Point mutations in a minibinder against a DUF3888 protein

The target is a DUF3888 domain-containing protein from Bacillales.

Target sequence: MKKSLSILFSFILLLTFSTVKAEAVNTDDLQLHDELILYLMIPIIGKGLEKHYGEHKQYEDEKILEIEKRDGYFDITVQVTTFEGAHNPPNDLVTITFSNYHSTSWRAIDFKSKRLKSNE

Starting binder: MNPKELKKKRRKKQKKILKEAEKLLKKYKKKIKKLEKEGADPDLIEFYKEFYEMLKRSYKEYKAWVARNA

Predicted complex (target, then binder):
């Protein structure tokens, strides 16, 4: 009950906060909020990709799928599309969950990828 | 655009992102103070404090990364 209520409360608060801000400065402020977080996470996302691929990997089309409150920390799930060279295939659709559990820095705790077919 | 112009544009964008993140951290700190003054639900206050710390950590890591790649 308390865990379910806390999760629902977190979503309601985020939506309520976003809704109040959205009604005043709707799509721009909400998008800037997520966009700002994604910019701040550039080195973290890069490290997560590099750990998996064994090399520096470029990406685009980043978005936050979920921010989940835990007990004293957050998990953030981010989705990106990797590419080669000048935005060329092969492309992977990558989903990484980052956690800031106990302090020091963001850590990738889950990694999923799917190779995209050309012209999909 | 030549390499010097691309580097200058990147640095300008990075400075803008740091400035906007600092503004957002300030706004959340004020939000937390307001909630405390209003006697809001302690669980709500804790949620905003944890979210603030999440943003602050992300900001610190990005700032350090920018400095290393300057």
């Amino acid at each position: 009950m308390k865990k379910s209520l806390s999760i629902l409360f977190s979503f309601i608060l985020l939506l309520t906060f976003s809704t109040v801000k959205a009604e005043a400065v709707n799509t721009d402020d909400l998008q800037l909020h997520d966009e700002l977080i994604l910019y701040l996470m550039i080195p973290i996302i890069g490290k997560g990709l590099e750990k998996h691929y064994g090399e520096h990997k470029q990406y685009e089309d980043e978005k936050i799928l979920e921010i989940e409150k835990r007990d004293g920390y957050f998990d953030i799930t981010v989705q990106v599309t990797t590419f080669e060279g000048a935005h060329n295939p092969p492309n992977d659709l990558v989903t990484i969950t980052f956690s800031n559990y106990h302090s020091t820095s963001w850590r990738a705790i889950d990694f999923k990828s799917k190779r995209l077919k050309s012209n999909e | 655009m030549n390499p010097k112009e691309l580097k200058k544009k990147r640095r300008k964008k990075q400075k803008k992102i740091l400035k906007e993140a600092e503004k957002l951290l300030k706004k959340y700190k004020k939000k937390i103070k307001k909630l405390e003054k209003e006697g809001a639900d302690p669980d709500l206050i804790e949620f905003y404090k944890e979210f603030y710390e999440m943003l602050k950590r992300s900001y610190k890591e990005y700032k350090a990364w920018v400095a290393r790649n300057a």

All structures and outcomes here are computed predictions that have not been tested experimentally.

Trial 1. E50D shortens the binder's Glu50 in helix 2, which forms a salt bridge with target Lys69, hydrogen-bonds to the Gly72 backbone and touches Phe74. In silico, E50D should raise affinity for the target. Asp50 keeps the salt bridge and still touches Gly72, although the hydrogen bond goes, as does the contact between binder Tyr62 and target Pro43. The shorter acid may fit better, but the contacts do not explain the gain. This variant becomes the parent sequence, the base for further mutations.

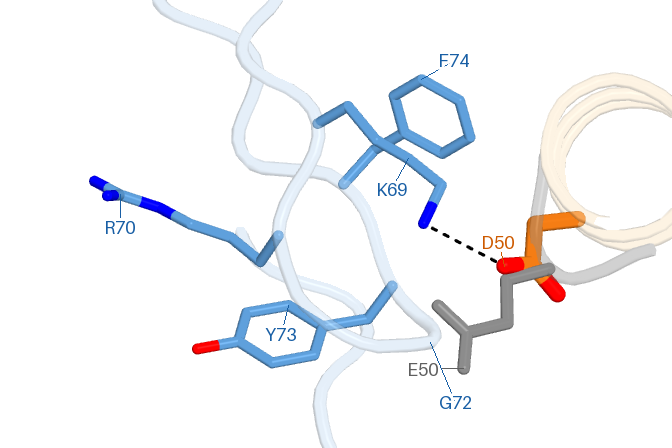
E50D near target Lys69, Gly72 and Phe74, with the old side chain gray, the new one orange and target residues blue. Each close-up shows one of several predicted models, with close polar atoms joined by dashes; some don't hold up in repeat predictions, and the text doesn't count them.

Trial 2. M54R replaces the binder's Met54, which rests against target Phe74 and Trp106 from helix 2. The resulting complex is likely far looser than with the parent sequence. No reliable binding position emerges, so new contacts are unknown. Presumably this aromatic patch cannot accommodate a long, charged side chain. Met54 stays.

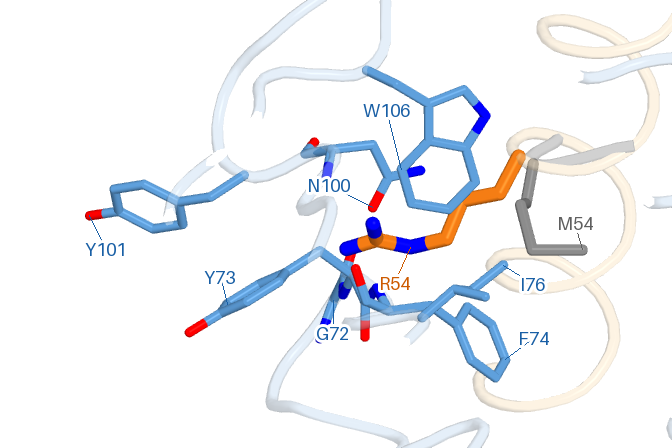
M54R laid onto the earlier design's pose, near target Phe74, Ile76 and Trp106.

Trial 3. D50K reverses the charge of binder Asp50, which pairs with target Lys69 and touches Gly72. Against the target, this variant is predicted to perform far worse than the parent sequence. Lys50 touches Gly72 and Phe74, but the salt bridge is gone. Attraction to Lys69 has probably turned into repulsion, and Asp50 is kept.

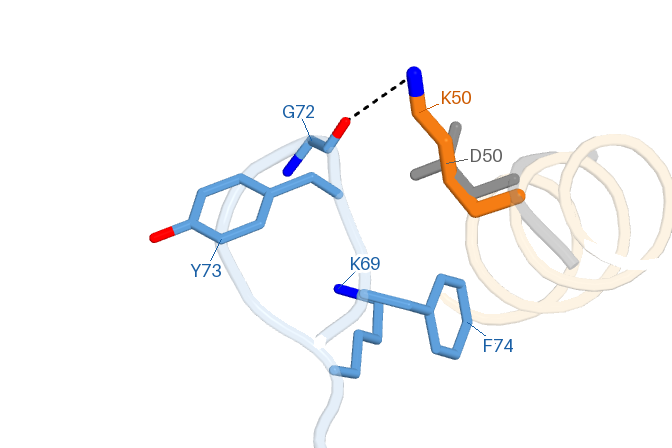
D50K beside target Lys69, Gly72 and Phe74.

Trial 4. F51Y adds a hydroxyl to binder Phe51, a helix 2 residue lying against target Phe74. Applied to the parent sequence, F51Y is predicted to be binding-neutral. Tyr51 makes the same contact, suggesting that the hydroxyl adds little to the ring. Phe51 stays.

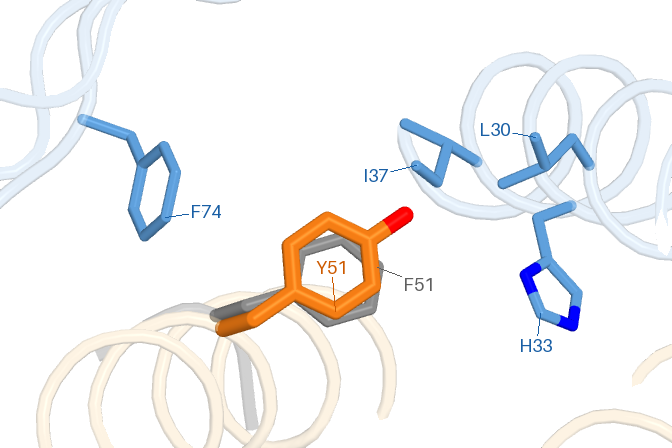
F51Y among target Leu30, His33, Ile37 and Phe74.

Trial 5. S58L replaces binder Ser58 in helix 2, which touches target Leu40 and hydrogen-bonds to Trp106. For this variant, the predicted affinity improves. Leu58 nestles against both residues, and its larger nonpolar surface probably outweighs the lost hydrogen bond. Elsewhere, binder Tyr62 regains target Pro43, and binder Glu61 forms a salt bridge with target Lys47, though binder Arg68 also approaches that positive charge. S58L joins the parent sequence.

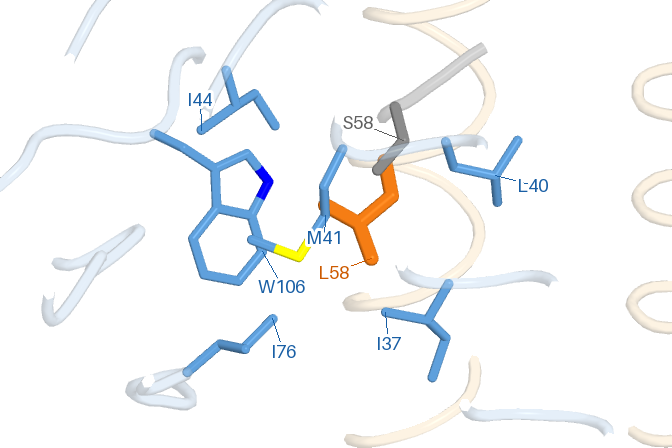
S58L among target Ile37, Leu40, Met41 and Trp106.

Trial 6. K15Q removes the charge from binder Lys15 in helix 1, which has no lasting contact with the target. The takeaway for K15Q is that predicted binding holds steady. Gln15 does not engage the target either, which is probably why the change matters little. Lys15 is retained.

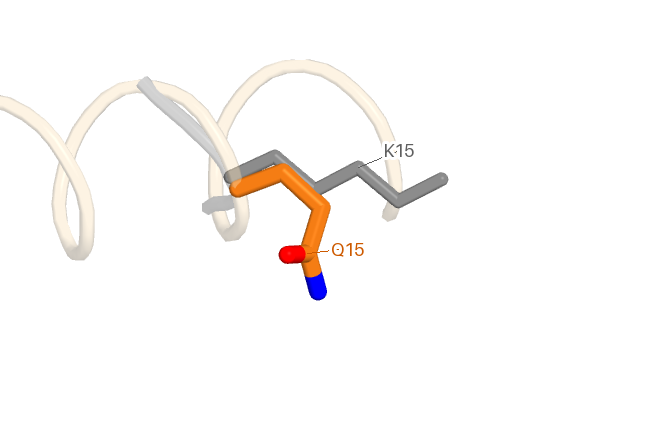
K15Q, with no target residue close enough to draw.

Trial 7. D43E lengthens binder Asp43, a helix 2 residue without a consistent partner on the target. In silico, D43E should not alter affinity. Glu43 has the same charge and finds no partner despite its extra reach. The parent sequence is unchanged.

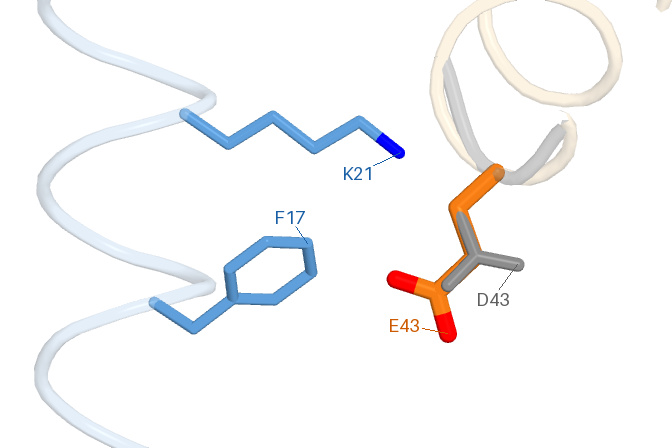
D43E with the old binder laid onto the new pose, near target Phe17 and Lys21.

Trial 8. I17V trims binder Ile17 in helix 1, which leans on target Leu36 and Tyr39. The complex bearing I17V is likely about as tight as with the parent sequence. Val17 keeps Tyr39 but loses Leu36, while binder Arg68 is no longer close to target Lys47. These changes may be minor or may offset each other. Ile17 stays.

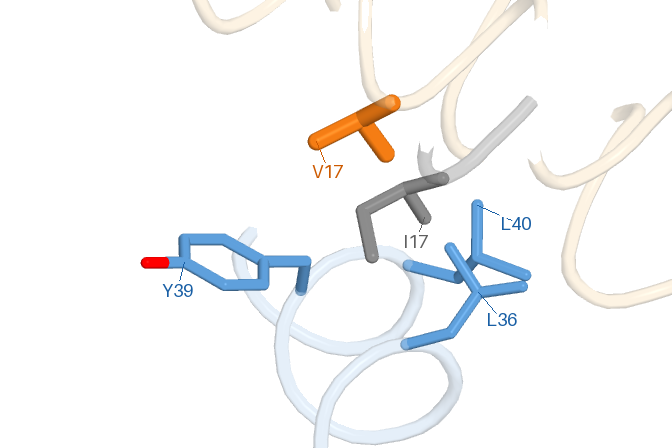
I17V beside target Leu36, Tyr39 and Leu40.

Trial 9. M54E puts an acid in place of binder Met54, which now touches target Phe74, Ile76 and Trp106. Against the target, this variant is expected to perform far worse than the parent sequence. Glu54 keeps Phe74 and hydrogen-bonds to target Asn100, but loses Ile76 and Trp106. Binder Phe51 picks up target Ile37 and Ile67, while binder Glu61 loses its salt bridge. Together with M54R, this suggests that burying either charge here is costly, and Met54 is kept.

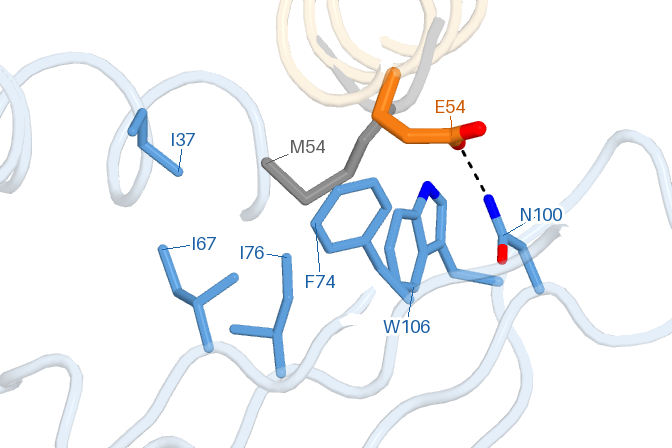
M54E among target Phe74, Ile76, Asn100 and Trp106.

Trial 10. W65Y substitutes a smaller ring for binder Trp65, which covers target Ile42 and Pro43 near the end of helix 2. Applied to the parent sequence, W65Y is computed to be binding-neutral. Tyr65 reaches both residues, so the smaller ring seems sufficient, even though the salt bridge from binder Glu61 lapses. Trp65 stays.

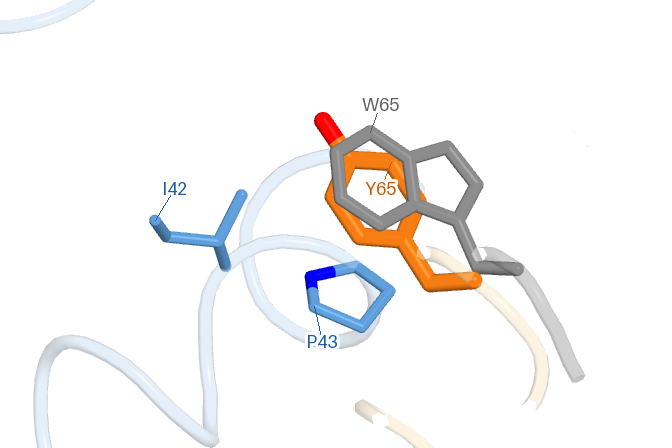
W65Y against target Ile42 and Pro43.

Trial 11. D50F swaps an aromatic ring for binder Asp50, which currently pairs with target Lys69 and touches Gly72 and Phe74. For this variant, the modelled affinity declines. Phe50 touches the same residues but cannot form the salt bridge, and binder Phe47 loses its hold on Lys69 and Phe74. New contacts from binder Met54 to target Ile67 and binder Leu58 to target Ile76 apparently do not compensate. The milder penalty than with D50K fits the loss of an attraction without added repulsion. Asp50 is retained.

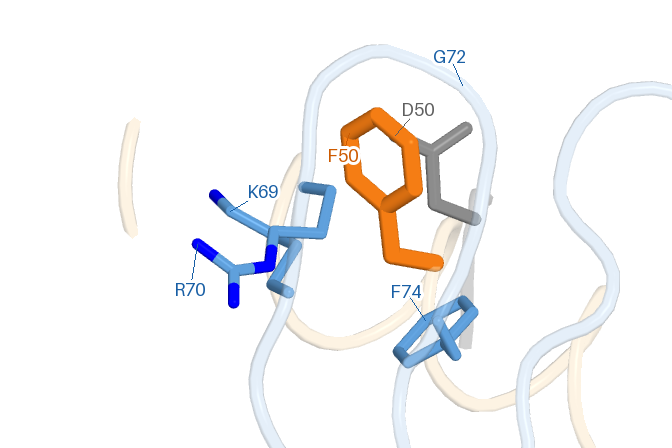
D50F beside target Lys69, Gly72 and Phe74.

Trial 12. F47W enlarges binder Phe47 in helix 2, which lies against target Lys69 and Phe74. The takeaway for F47W is that computed binding holds steady. Trp47 keeps both and reaches target Leu30, while binder Tyr28 gains a hydrogen bond to target Asp29. The contacts do not show why these additions bring no benefit. Phe47 stays.

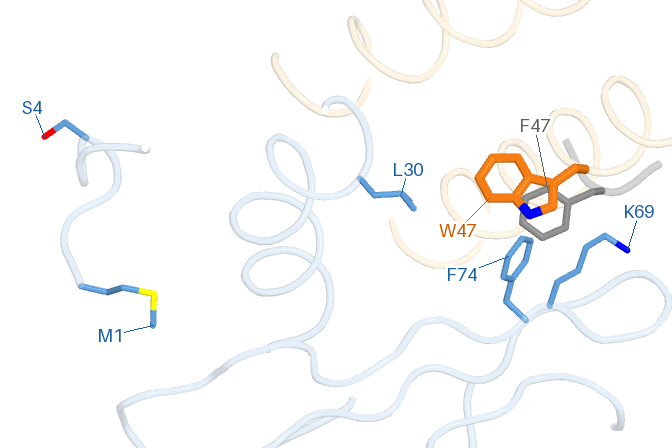
F47W near target Leu30, Lys69 and Phe74.

Trial 13. W65M exchanges binder Trp65, still over target Ile42 and Pro43, for a flexible nonpolar chain. In silico, W65M should leave affinity about the same. Met65 keeps both contacts, though binder Tyr62 slips off Pro43. Taken with W65Y, this suggests that the patch accepts various largely nonpolar side chains, aromatic or not. The mutation is not kept.

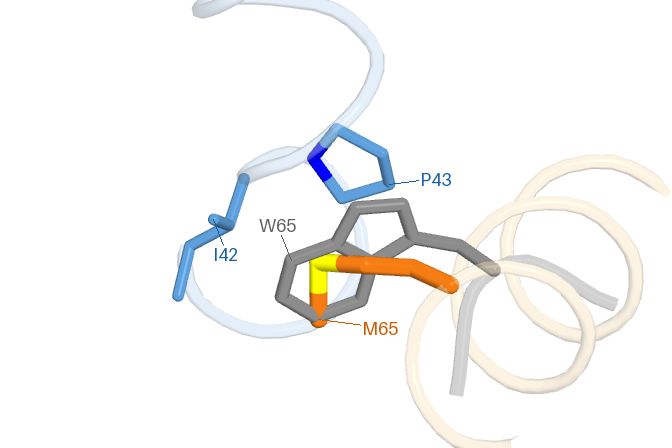
W65M against target Ile42 and Pro43.

Trial 14. R57L replaces binder Arg57 in helix 2, which hydrogen-bonds to the backbone of target Ser103. The complex bearing R57L is likely tighter than with the parent sequence. Leu57 lies along the target loop of Ser103, Thr104, Ser105 and Trp106, and binder Glu61 gains contact with Trp106 while losing its salt bridge to target Lys47. A compact, uncharged side chain probably settles against this loop more easily than arginine, which is costly to strip of water. R57L joins the parent sequence.

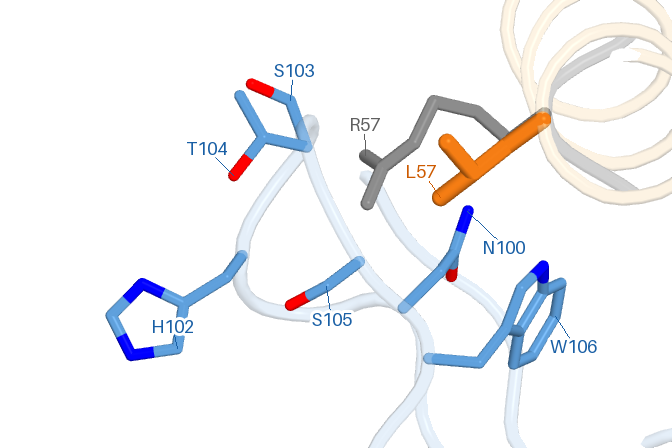
R57L beside target Ser103, Thr104, Ser105 and Trp106.

Trial 15. Y48V shrinks binder Tyr48 in helix 2, which only grazes target Ala24. Against the target, this variant is predicted to perform on par with the parent sequence. Val48 makes no lasting contact, suggesting that the ring contributes little to binding. Tyr48 stays.

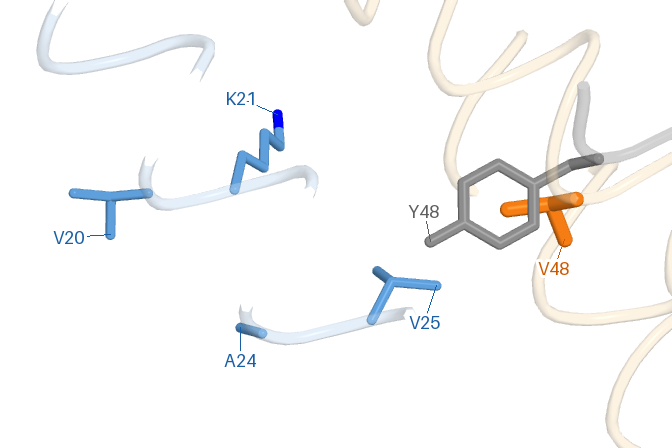
Y48V near target Val20, Lys21, Ala24 and Val25.

Trial 16. L44R puts a positive charge in place of binder Leu44, a helix 2 residue with no regular target contact. Applied to the parent sequence, L44R is expected to be binding-neutral. Arg44 also finds no partner, and its charge can probably remain in water. The mutation is not carried forward.

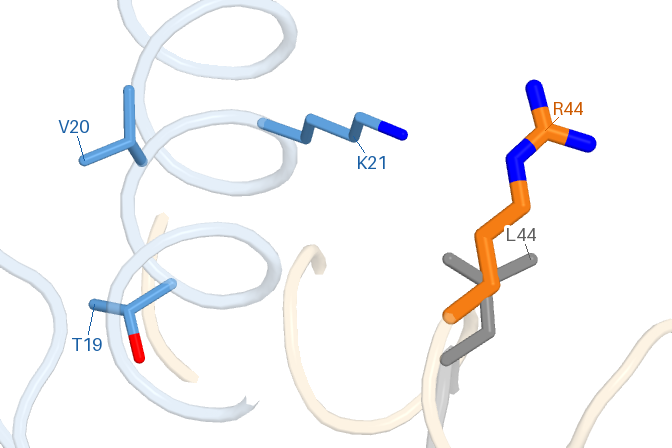
L44R near target Thr19, Val20 and Lys21.

Trial 17. Y48N replaces binder Tyr48, still just brushing target Ala24, with a small amide. For this variant, the predicted affinity holds steady. Asn48 does not engage the target, and binder Tyr28 loses its hydrogen bond to target His33 at no evident cost. As with valine, position 48 appears peripheral, and Tyr48 is retained.

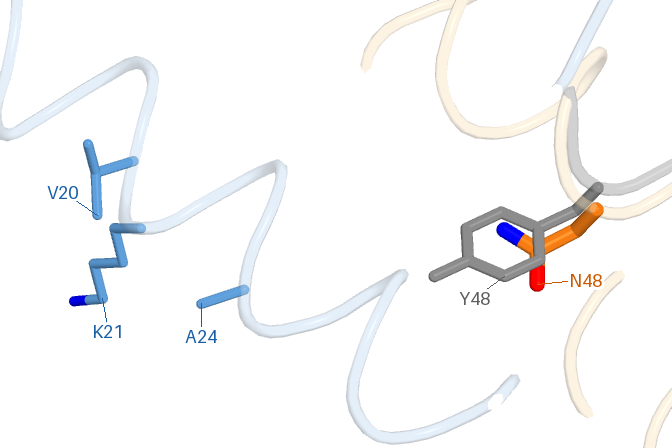
Y48N near target Val20, Lys21 and Ala24.

The best design overall carries E50D, S58L and R57L. Its interface is modelled with confidence, and it is predicted to bind far better than the starting binder.

Final binder: MNPKELKKKRRKKQKKILKEAEKLLKKYKKKIKKLEKEGADPDLIEFYKDFYEMLKLLYKEYKAWVARNA

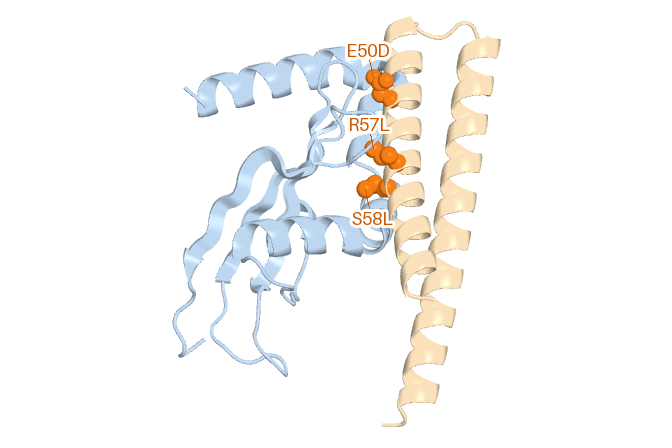
The final complex, with the target pale blue, the binder pale orange and the E50D, S58L and R57L side chains as orange spheres.

For this target, the predictions favor a nonpolar center on binder helix 2. Met54, Leu57 and Leu58 gather around target Trp106, with Met54 also reaching target Phe74 and Ile76, and Leu58 reaching target Ile37 and Leu40. Leucine is favored at 57 and 58 even at the price of a hydrogen bond. Beside this center, binder position 50 does best with an acid, preferably aspartate, facing target Lys69.

The surrounding contacts look more forgiving. Binder positions 47 and 51 accept the other aromatics tried against target Phe74, position 17 accepts valine, and position 65 accepts tyrosine or methionine. Binder Leu24, Tyr28, Leu55 and Tyr62 also meet the target's helical surface, but their preferences are untested. The mutations at binder positions 15, 43, 44 and 48 make little predicted difference. Above all, the predictions argue against a charge of either sign at binder position 54, and against removing or, worse, reversing the negative charge at position 50.